# Side-chain substitutions in a minibinder against Vibrio FliJ

The only cysteine in the Vibrio flagellar protein FliJ lies where a helix gives way to a short loop. That loop and its flanking helices, which mix aliphatic side chains with polar and charged ones, form the site addressed here by an 86-residue minibinder. All structures are modeled, so every effect on binding is a prediction rather than a measurement.

Target sequence: MAAKQGLQRFRDMNQDRLEKIGQQLQKQQMQSARFEQNVEQLKSIYDECQVIDGESAMAWRNRHQLRDDLQHLEKLQQQHFALAQAEQRRLQSHLQQQNVRVKSLDTVLDKRRKIELSKAMRTEQRLNDEIGAQRYFQRRLNGSLPQ

Starting binder: DEDEEEKIEEAIEELKIELELFERVEIKLFIYRLNKFKHAAKKGGDKDLDDLKKKLKSMSDKFDKMMDQDTEDELEAFEEIIEKIE

In silico complex, binder last:
């Protein structure tokens, strides 16, 4: 009982760690999705910024500066996305490792439970066998005595 | 640690530069769309002008909401990190 309680507590600690890594992974996945969405939006805006027929020199300059700034911003967002994806993969690997640890502890705990259940069943069977022998013995005594 | 503090200062400066680039893009995009709107107005009548004005305002409002949210969230996260280091 004391050793089983210690192992159960250790398993619960590892389950808590698993849940914390999962929360960190969820946050990282949201950040990765945000950067990816930004890249797609910047590409869409770049594609929108086509020449305007009859545009003034000032409009021409603004459009070219805008397209240059959009490309620069897209590269920065792609760098953020790549870094966020790398951290996401690291957290996914940690989550998998921690999940295996918890499952291993659950397997050990399940084996211990099955051993204790088997012991309890054998004890119950021996008790039932003893009660049956006593009933048989008592029946034979009663049948051989004058009533 | 001086190396960690220097790396944080560099990251903050890079964030400021990127946020300024976002702001410049928003301004230049608005000007581009205004120029496109003026060209369409020369080709169309008053009714087309009103529709284009409504469309431009709707796009500008949507863009402002998106930029404000992203900018504030990023700045707040970095400010919290700096406060914890002190």
């Amino acid at each position: 009982m004391a050793a089983k309680q210690g192992l159960q507590r250790f398993r619960d600690m590892n389950q808590d760690r698993l849940e914390k890594i999962g929360q960190q992974l969820q946050k990282q996945q949201m950040q990765s999705a945000r950067f990816e969405q930004n890249v797609e939006q910047l590409k869409s805006i770049y594609d929108e910024c086509q020449v305007i027929d009859g545009e003034s020199a000032m409009a021409w300059r603004n459009r070219h500066q805008l397209r240059d700034d959009l490309q620069h911003l897209e590269k920065l967002q792609q760098q953020h996305f790549a870094l966020a994806q790398a951290e996401q993969r690291r957290l996914q690997s940690h989550l998998q490792q921690q999940n295996v640890r918890v499952k291993s502890l659950d397997t050990v705990l399940d084996k211990r439970r099955k051993i204790e259940l088997s012991k309890a069943m054998r004890t119950e069977q021996r008790l039932n066998d003893e009660i049956g022998a006593q009933r048989y013995f008592q029946r034979r005594l009663n049948g051989s005595l004058p009533q | 640690d001086e190396d960690e503090e220097e790396k944080i200062e560099e990251a903050i400066e890079e964030l400021k530069i990127e946020l300024e680039l976002f702001e410049r893009v928003e301004i230049k995009l608005f000007i581009y769309r205004l120029n496109k709107f003026k060209h369409a107005a020369k080709k169309g009548g008053d009714k087309d002008l009103d529709d284009l004005k409504k469309k431009l305002k709707s796009m500008s409002d949507k863009f402002d909401k998106m930029m404000d949210q992203d900018t504030e969230d990023e700045l707040e996260a970095f400010e919290e990190i700096i406060e914890k280091i002190e």

The starting binder engages the target through helix 1. Binder Tyr32 packs against target Glu48, Cys49, Ile52, Arg63 and Leu66 and hydrogen-bonds to the backbone of target Glu48 and Gln50. Binder Leu21, Phe22, Val25 and Leu29 supply hydrophobic contacts, while binder Arg24 and Lys28 form salt bridges with target Asp69.

Each variant is built on and compared with the best design so far, called the template. All substitutions are in the binder, and target residues are labeled as such.

## Glu18 to Phe, Leu21 to Val, Arg24 to Trp

Predicted binding is greatly reduced, and the variant has no reliable placement on the target. In the template, Glu18 hydrogen-bonds to target Gln77 and His80, and Leu21 rests against target Asp69, His72 and Leu73. Phenylalanine cannot make those bonds, valine has less reach, and tryptophan cannot replace the Arg24 salt bridge.

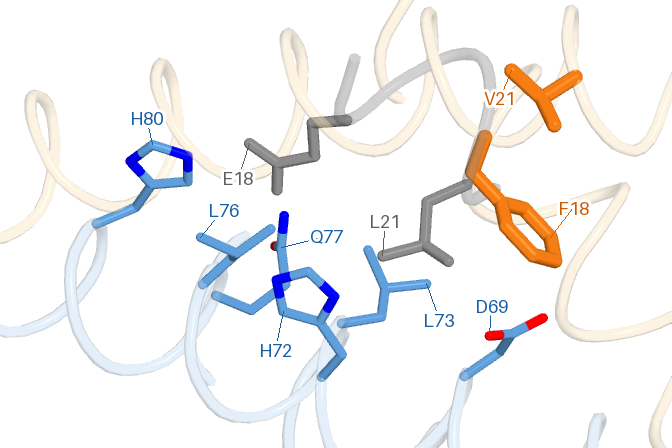
Glu18 to Phe and Leu21 to Val overlaid on the template pose near target Leu73, Gln77 and His80, with old side chains gray, new ones orange and target residues blue. Each close-up shows one of several predicted models, with close polar atoms joined by dashes; the discussion ignores those that don't recur across predictions.

## Val25 to Arg, Gln69 to Glu, Asp70 to Leu

This set sharply reduces predicted binding and leaves the pose uncertain. Only Val25 has steady contacts in the template, with target Asp69 and Leu70. A long, charged arginine probably fits that compact space poorly, although the two helix 2 substitutions may contribute.

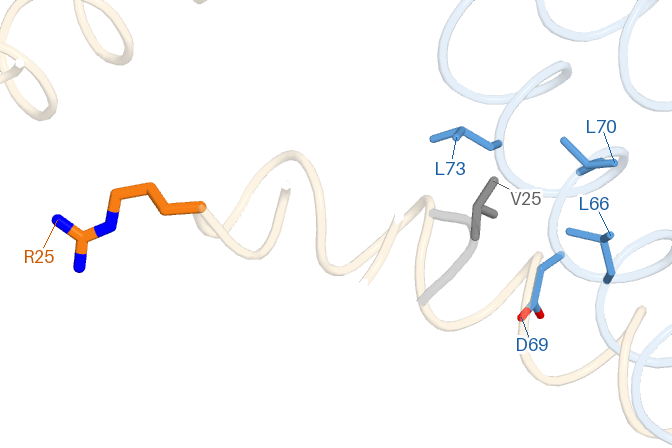
Val25 to Arg overlaid on the template pose near target Leu66, Asp69, Leu70 and Leu73.

## Val25 to Leu, Tyr32 to Arg, Asp70 to Arg

Predicted binding is again much reduced, with no dependable model of the complex. Leucine keeps position 25 hydrophobic but changes its branching. Arginine replaces the ring that packs against target Cys49 and Leu66 and may bring positive charge close to target Arg63.

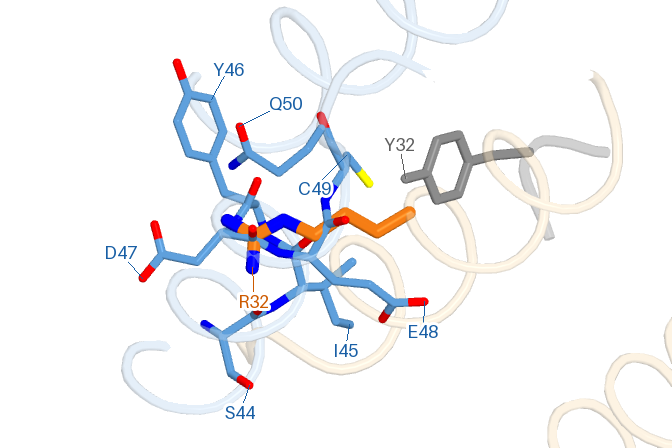
Tyr32 to Arg overlaid on the template pose near target Glu48, Cys49 and Gln50.

## Lys28 to Arg, Leu29 to Arg, His39 to Lys

Together these reduce predicted binding severely, and no clear pose emerges. Position 28 keeps its charge, but Leu29, which lies against target Ile45 and Leu66, becomes charged in hydrophobic surroundings, a plausible penalty. The ring of His39, next to target Ile52 and Asp53, is also removed.

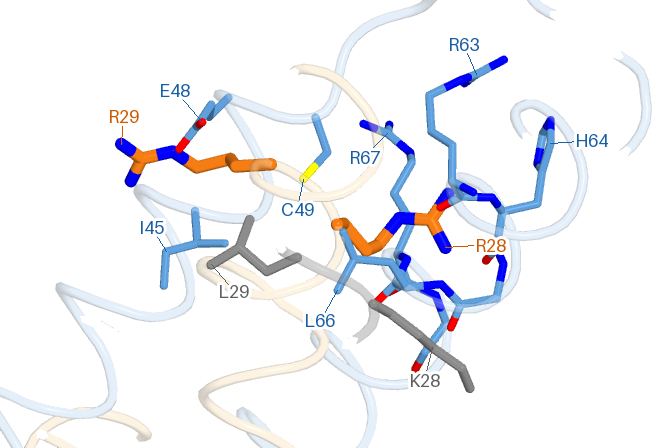
Lys28 to Arg and Leu29 to Arg overlaid on the template pose near target Ile45 and Leu66.

## Leu21 to Tyr, Ile31 to Ser, Asp70 to Ser

Predicted binding is strongly reduced, and the binder's position becomes doubtful. Tyrosine may be too bulky for the space Leu21 fills beside target His72 and Leu73. Serine offers less surface than Ile31 for packing on target Asn62.

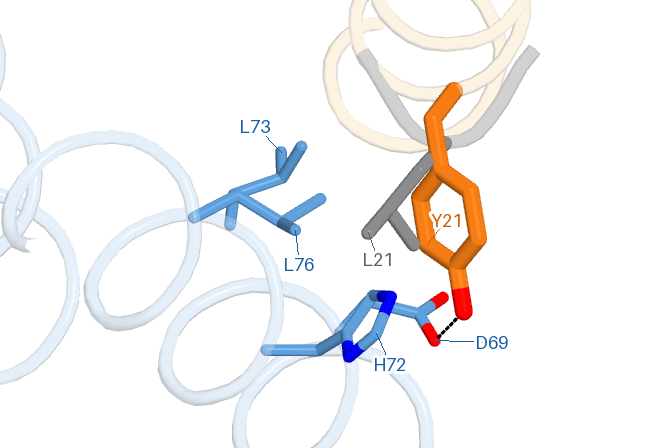
Leu21 to Tyr with target Asp69, His72, Leu73 and Leu76.

## Tyr32 to Leu, Phe63 to Tyr, Asp70 to Glu

The variant shows greatly reduced predicted binding and cannot be placed with confidence. Neither helix 2 position contacts the target steadily in the template, which directs suspicion to Tyr32. Leucine preserves hydrophobicity there but lacks both the ring and the hydroxyl.

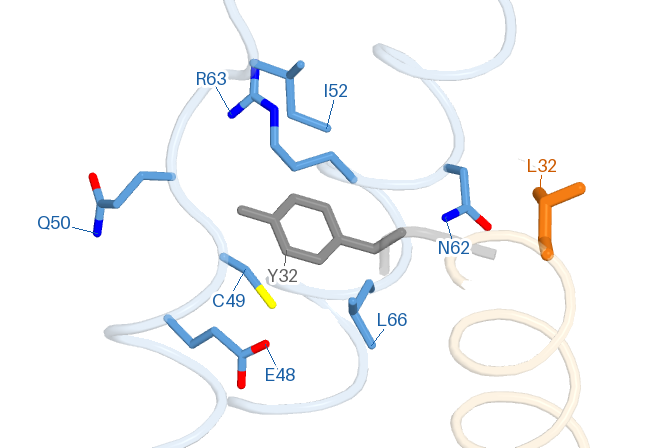
Tyr32 to Leu overlaid on the template pose near target Cys49, Ile52 and Leu66.

## Phe22 to Met, Tyr32 to Phe, Phe63 to Met

Predicted binding is reduced by a wide margin, again without a trustworthy pose. Phenylalanine retains the ring at position 32, so the hydroxyl that can bond to the target backbone may matter. The test is not isolated, because the variant also loses two aromatic side chains, including Phe22 against target Leu73.

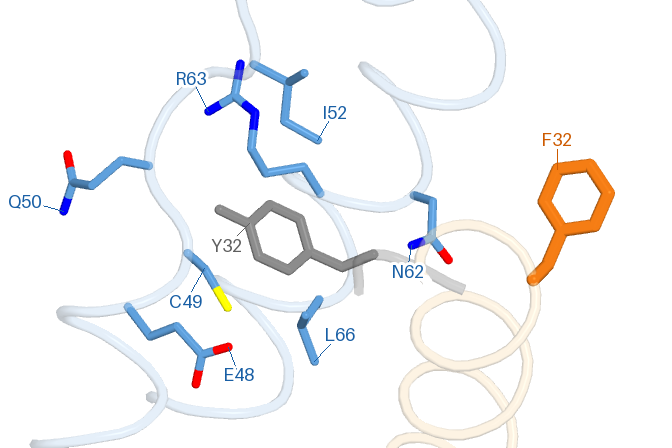
Tyr32 to Phe overlaid on the template pose near target Glu48, Cys49 and Gln50.

## Glu18 to Leu, Leu21 to Phe, Lys28 to Ile

These substitutions greatly reduce predicted binding and leave the docking unresolved. Lys28 normally lays its chain along target Asn62, Gln65 and Leu66 and pairs with target Asp69. Losing that charge and the hydrogen bonds of Glu18, while enlarging position 21, probably costs more than the added hydrophobicity returns.

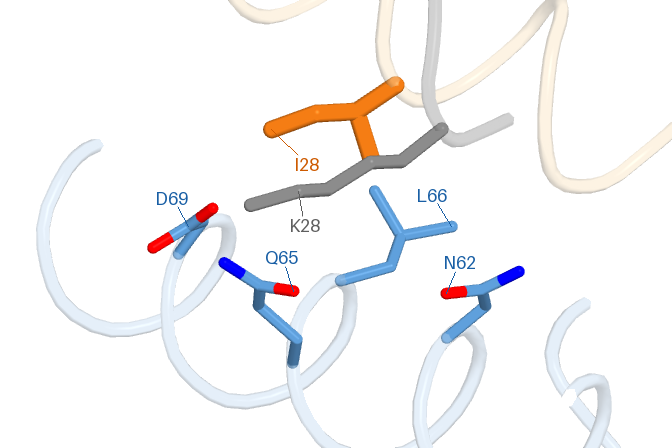
Lys28 to Ile with target Asn62, Gln65, Leu66 and Asp69.

## Val25 to Ile, Ile31 to Asn, Asn35 to Tyr

Predicted binding is improved, and this variant becomes the template. Ile25 keeps the branching and contacts of valine, and its extra carbon extends the packing to target Leu73. Whereas Asn35 touches only target Ala59, Tyr35 also covers target Ile52 and Glu55 and hydrogen-bonds to the backbone of target Ser56.

Asn31 only grazes target Asn62, and Lys55 gains a salt bridge to target Glu48. Fuller packing at positions 25 and 35 is a likely explanation, but their contributions cannot be separated.

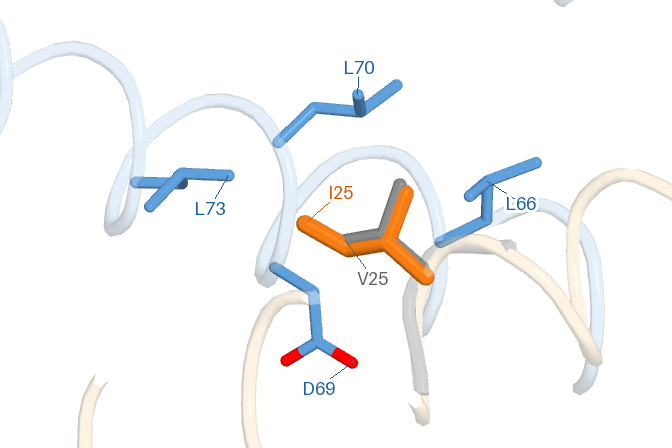
Val25 to Ile with target Leu66, Asp69, Leu70 and Leu73.

## Asp3 to Glu, Met59 to Ile, Lys62 to Arg

Predicted binding is reduced. None of these positions contacts the target steadily before or after substitution, so direct contacts do not explain the result. Elsewhere, Phe22 loses target Leu73 and Lys55 loses its salt bridge, suggesting an indirect shift.

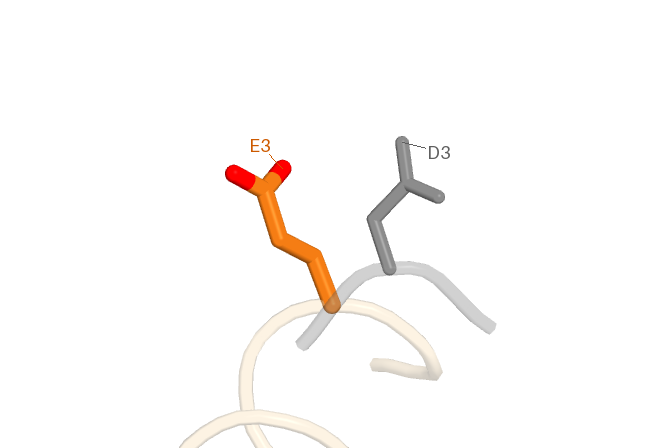
Asp3 to Glu, with no target residue close enough to be drawn.

## Leu21 to Met, Lys28 to Glu, Tyr32 to Arg

A large reduction in predicted binding follows, with no credible pose. Glutamate at position 28 would face the like charge of target Asp69, and arginine again removes the ring of Tyr32. Either could outweigh the milder substitution at position 21.

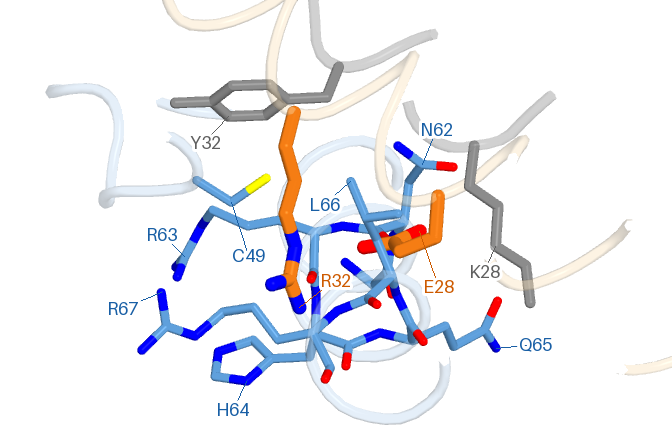
Tyr32 to Arg and Lys28 to Glu overlaid on the template pose near target Cys49, Arg63 and Leu66.

## Glu18 to Met, Tyr35 to Phe, Leu52 to Tyr

This combination reduces predicted binding. Met18 retains none of the glutamate's contacts, including the bonds to target Gln77 and His80. Phe35 shifts from the loop toward target Met58 and Asn62, giving up the bond to target Ser56, and Tyr52 makes no steady contact. Asn31 gains a bond to target Asn62, which apparently does not compensate.

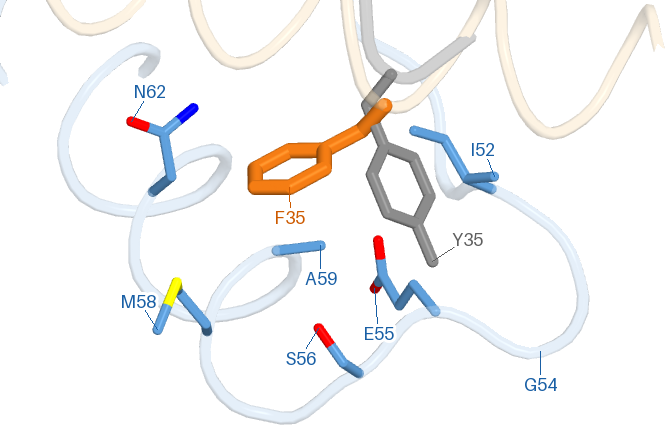
Tyr35 to Phe with target Ile52, Ser56, Met58, Ala59 and Asn62.

## Leu29 to Glu, Arg33 to Lys, Lys36 to Val

Predicted binding is heavily reduced, and the complex has no well-defined arrangement. Like arginine earlier, glutamate at position 29 would put a charge against target Ile45 and Leu66. The other substitutions alter the residues that pair with target Glu48 and pack on target Ile52, so the cause may be shared.

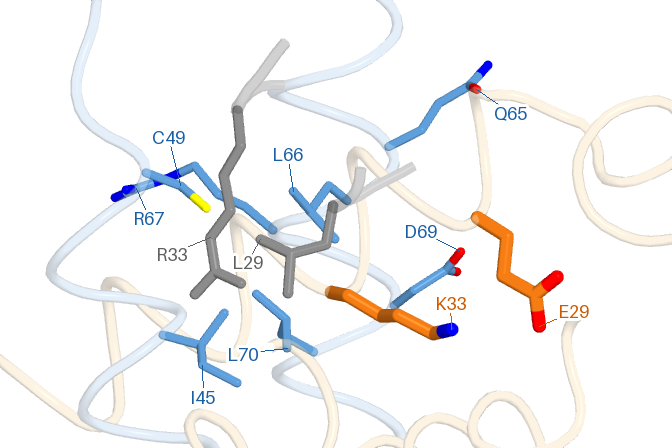
Leu29 to Glu and Arg33 to Lys overlaid on the template pose near target Ile45, Cys49 and Leu66.

## Leu21 to Val, Tyr32 to Leu, Tyr35 to Met

The variant has far lower predicted binding and no reliable pose. Both tyrosines that bond to the target's loop backbone give way to side chains unable to donate such bonds. Valine probably also underfills the space beside target Leu73.

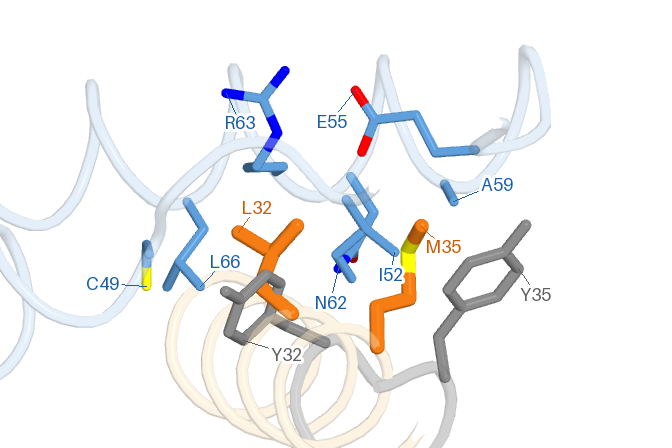
Tyr32 to Leu and Tyr35 to Met overlaid on the template pose near target Cys49, Ile52 and Ala59.

## Glu18 to Val, His39 to Lys, Lys55 to Arg

Predicted binding is reduced. Val18 only brushes target Leu73, Leu76 and His80 and makes no hydrogen bonds. Lys39 trades packing on target Ile52 for a bond to the backbone of target Gly54, while Arg55 drops the salt bridge to target Glu48. The polar contacts lost plausibly outweigh the one gained.

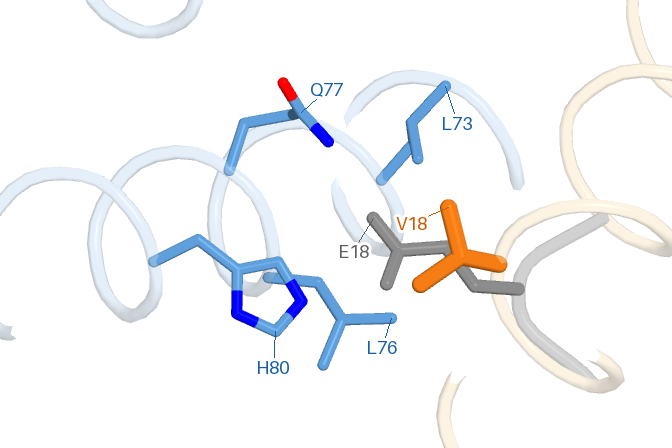
Glu18 to Val with target Leu73, Leu76, Gln77 and His80.

## Lys62 to Arg, Asp70 to Glu, Glu74 to Met

Predicted binding is improved, and these substitutions enter the template. None of the three original residues contacts the target steadily. Arg62 now hydrogen-bonds to target Gln41 and pairs with target Glu48, while Glu70 pairs with target Arg34 and hydrogen-bonds to target Asn38. Met74 stays clear of the target.

Met59 also gains packing on target Ile45 and Glu48, although helix 1 loses some contacts with those residues. The longer charged side chains probably help helix 2 reach the target. Arg62 and Glu70 each appear earlier in variants with reduced predicted binding, so any benefit seems to depend on context.

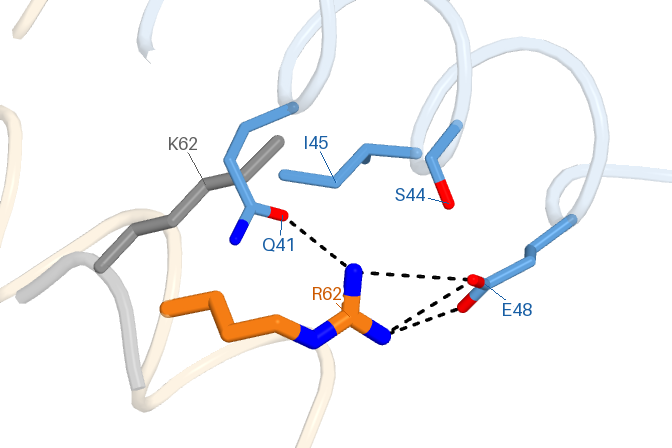
Lys62 to Arg, with the previous binder overlaid on the new pose, near target Gln41, Ile45 and Glu48.

## Glu23 to Gly, Glu26 to Tyr, Met66 to Ile

Predicted binding is essentially unchanged, and the template is retained. Positions 23 and 26 remain outside the interface. Ile66 keeps the methionine's packing on target Asn38 and Leu42 but misses target Gln41. Tyr35 exchanges its loop contacts for target Asn62, suggesting that it has more than one acceptable placement.

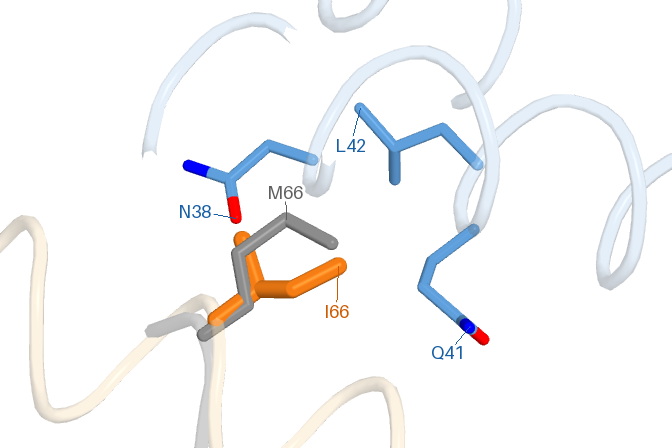
Met66 to Ile with target Asn38, Gln41 and Leu42.

## Phe22 to His, Tyr35 to Leu, Met66 to Gln

Predicted binding is reduced, and the binder adopts a different pose. His22 contacts target Leu76 instead of Leu73, Leu35 has no steady partner, and Gln66 replaces the methionine's packing with a hydrogen bond to target Asn38. Weaker packing at three separate points may allow the shift.

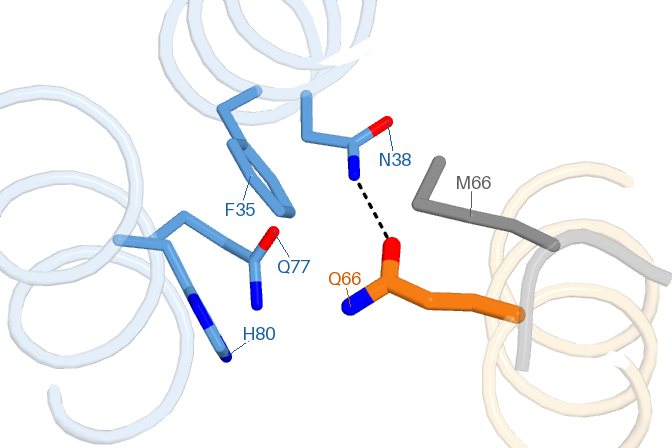
Met66 to Gln, with the previous binder overlaid on the new pose, near target Phe35, Asn38, Gln77 and His80.

## Lys36 to Ala, His39 to Ser, Thr71 to Glu

These leave predicted binding about the same and are not carried forward. Ala36 still touches target Ile52, and Ser39 loses that contact but keeps the bond to the backbone of target Asp53. Glu71 makes no steady contact, and Tyr35 again moves toward target Asn62. Small side chains appear sufficient at this edge of the interface.

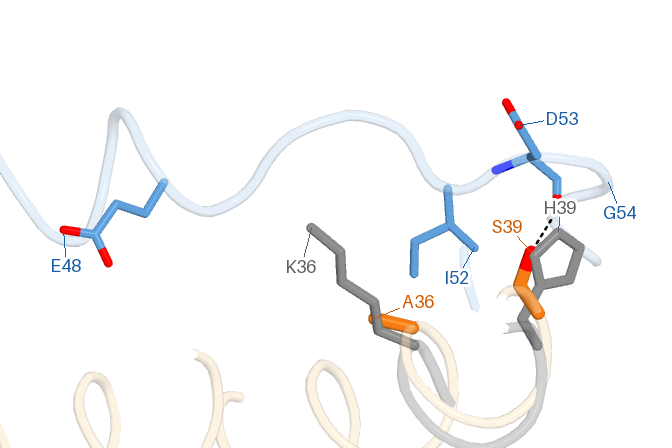
His39 to Ser and Lys36 to Ala with target Glu48, Ile52, Asp53 and Gly54.

## The final design

The best design carries Val25 to Ile, Ile31 to Asn, Asn35 to Tyr, Lys62 to Arg, Asp70 to Glu and Glu74 to Met. Its predicted binding is greatly improved over the start, and its interface, which involves both helices, is modeled with confidence.

Final binder: DEDEEEKIEEAIEELKIELELFERIEIKLFNYRLYKFKHAAKKGGDKDLDDLKKKLKSMSDRFDKMMDQETEDMLEAFEEIIEKIE

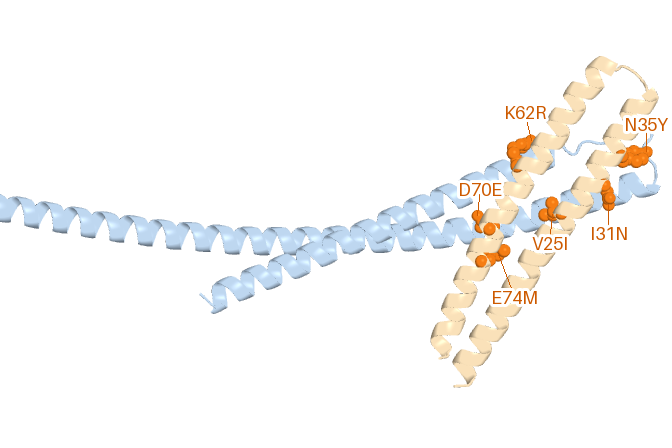
The final complex, with the target pale blue, the binder pale orange and side chains that differ from the start shown as orange spheres.

## What the predictions favor

Because the substitutions come in groups, these preferences are inferences. The predictions favor Tyr32 beside target Cys49, where it provides both packing and hydrogen bonds to the backbone, and a second tyrosine at position 35. Leu21, Phe22, Ile25 and Leu29 give fitted hydrophobic cover to target Leu66, Leu70 and Leu73. Around them, Glu18 supplies hydrogen bonds to target Gln77 and His80, and positive side chains at 24 and 28 complement target Asp69.

On helix 2, the models favor hydrophobic residues at 59, 63 and 66 against target Leu42 and Ile45, with Arg62 facing target Glu48, and Glu70 and Asp73 facing target Arg34. Binder positions 23, 26, 36, 39 and 71 appear more tolerant.

The predictions argue against replacing Tyr32 or Leu21, introducing charge at 25 or 29, removing the positive charge at 28, and exchanging Glu18 for a hydrophobic residue.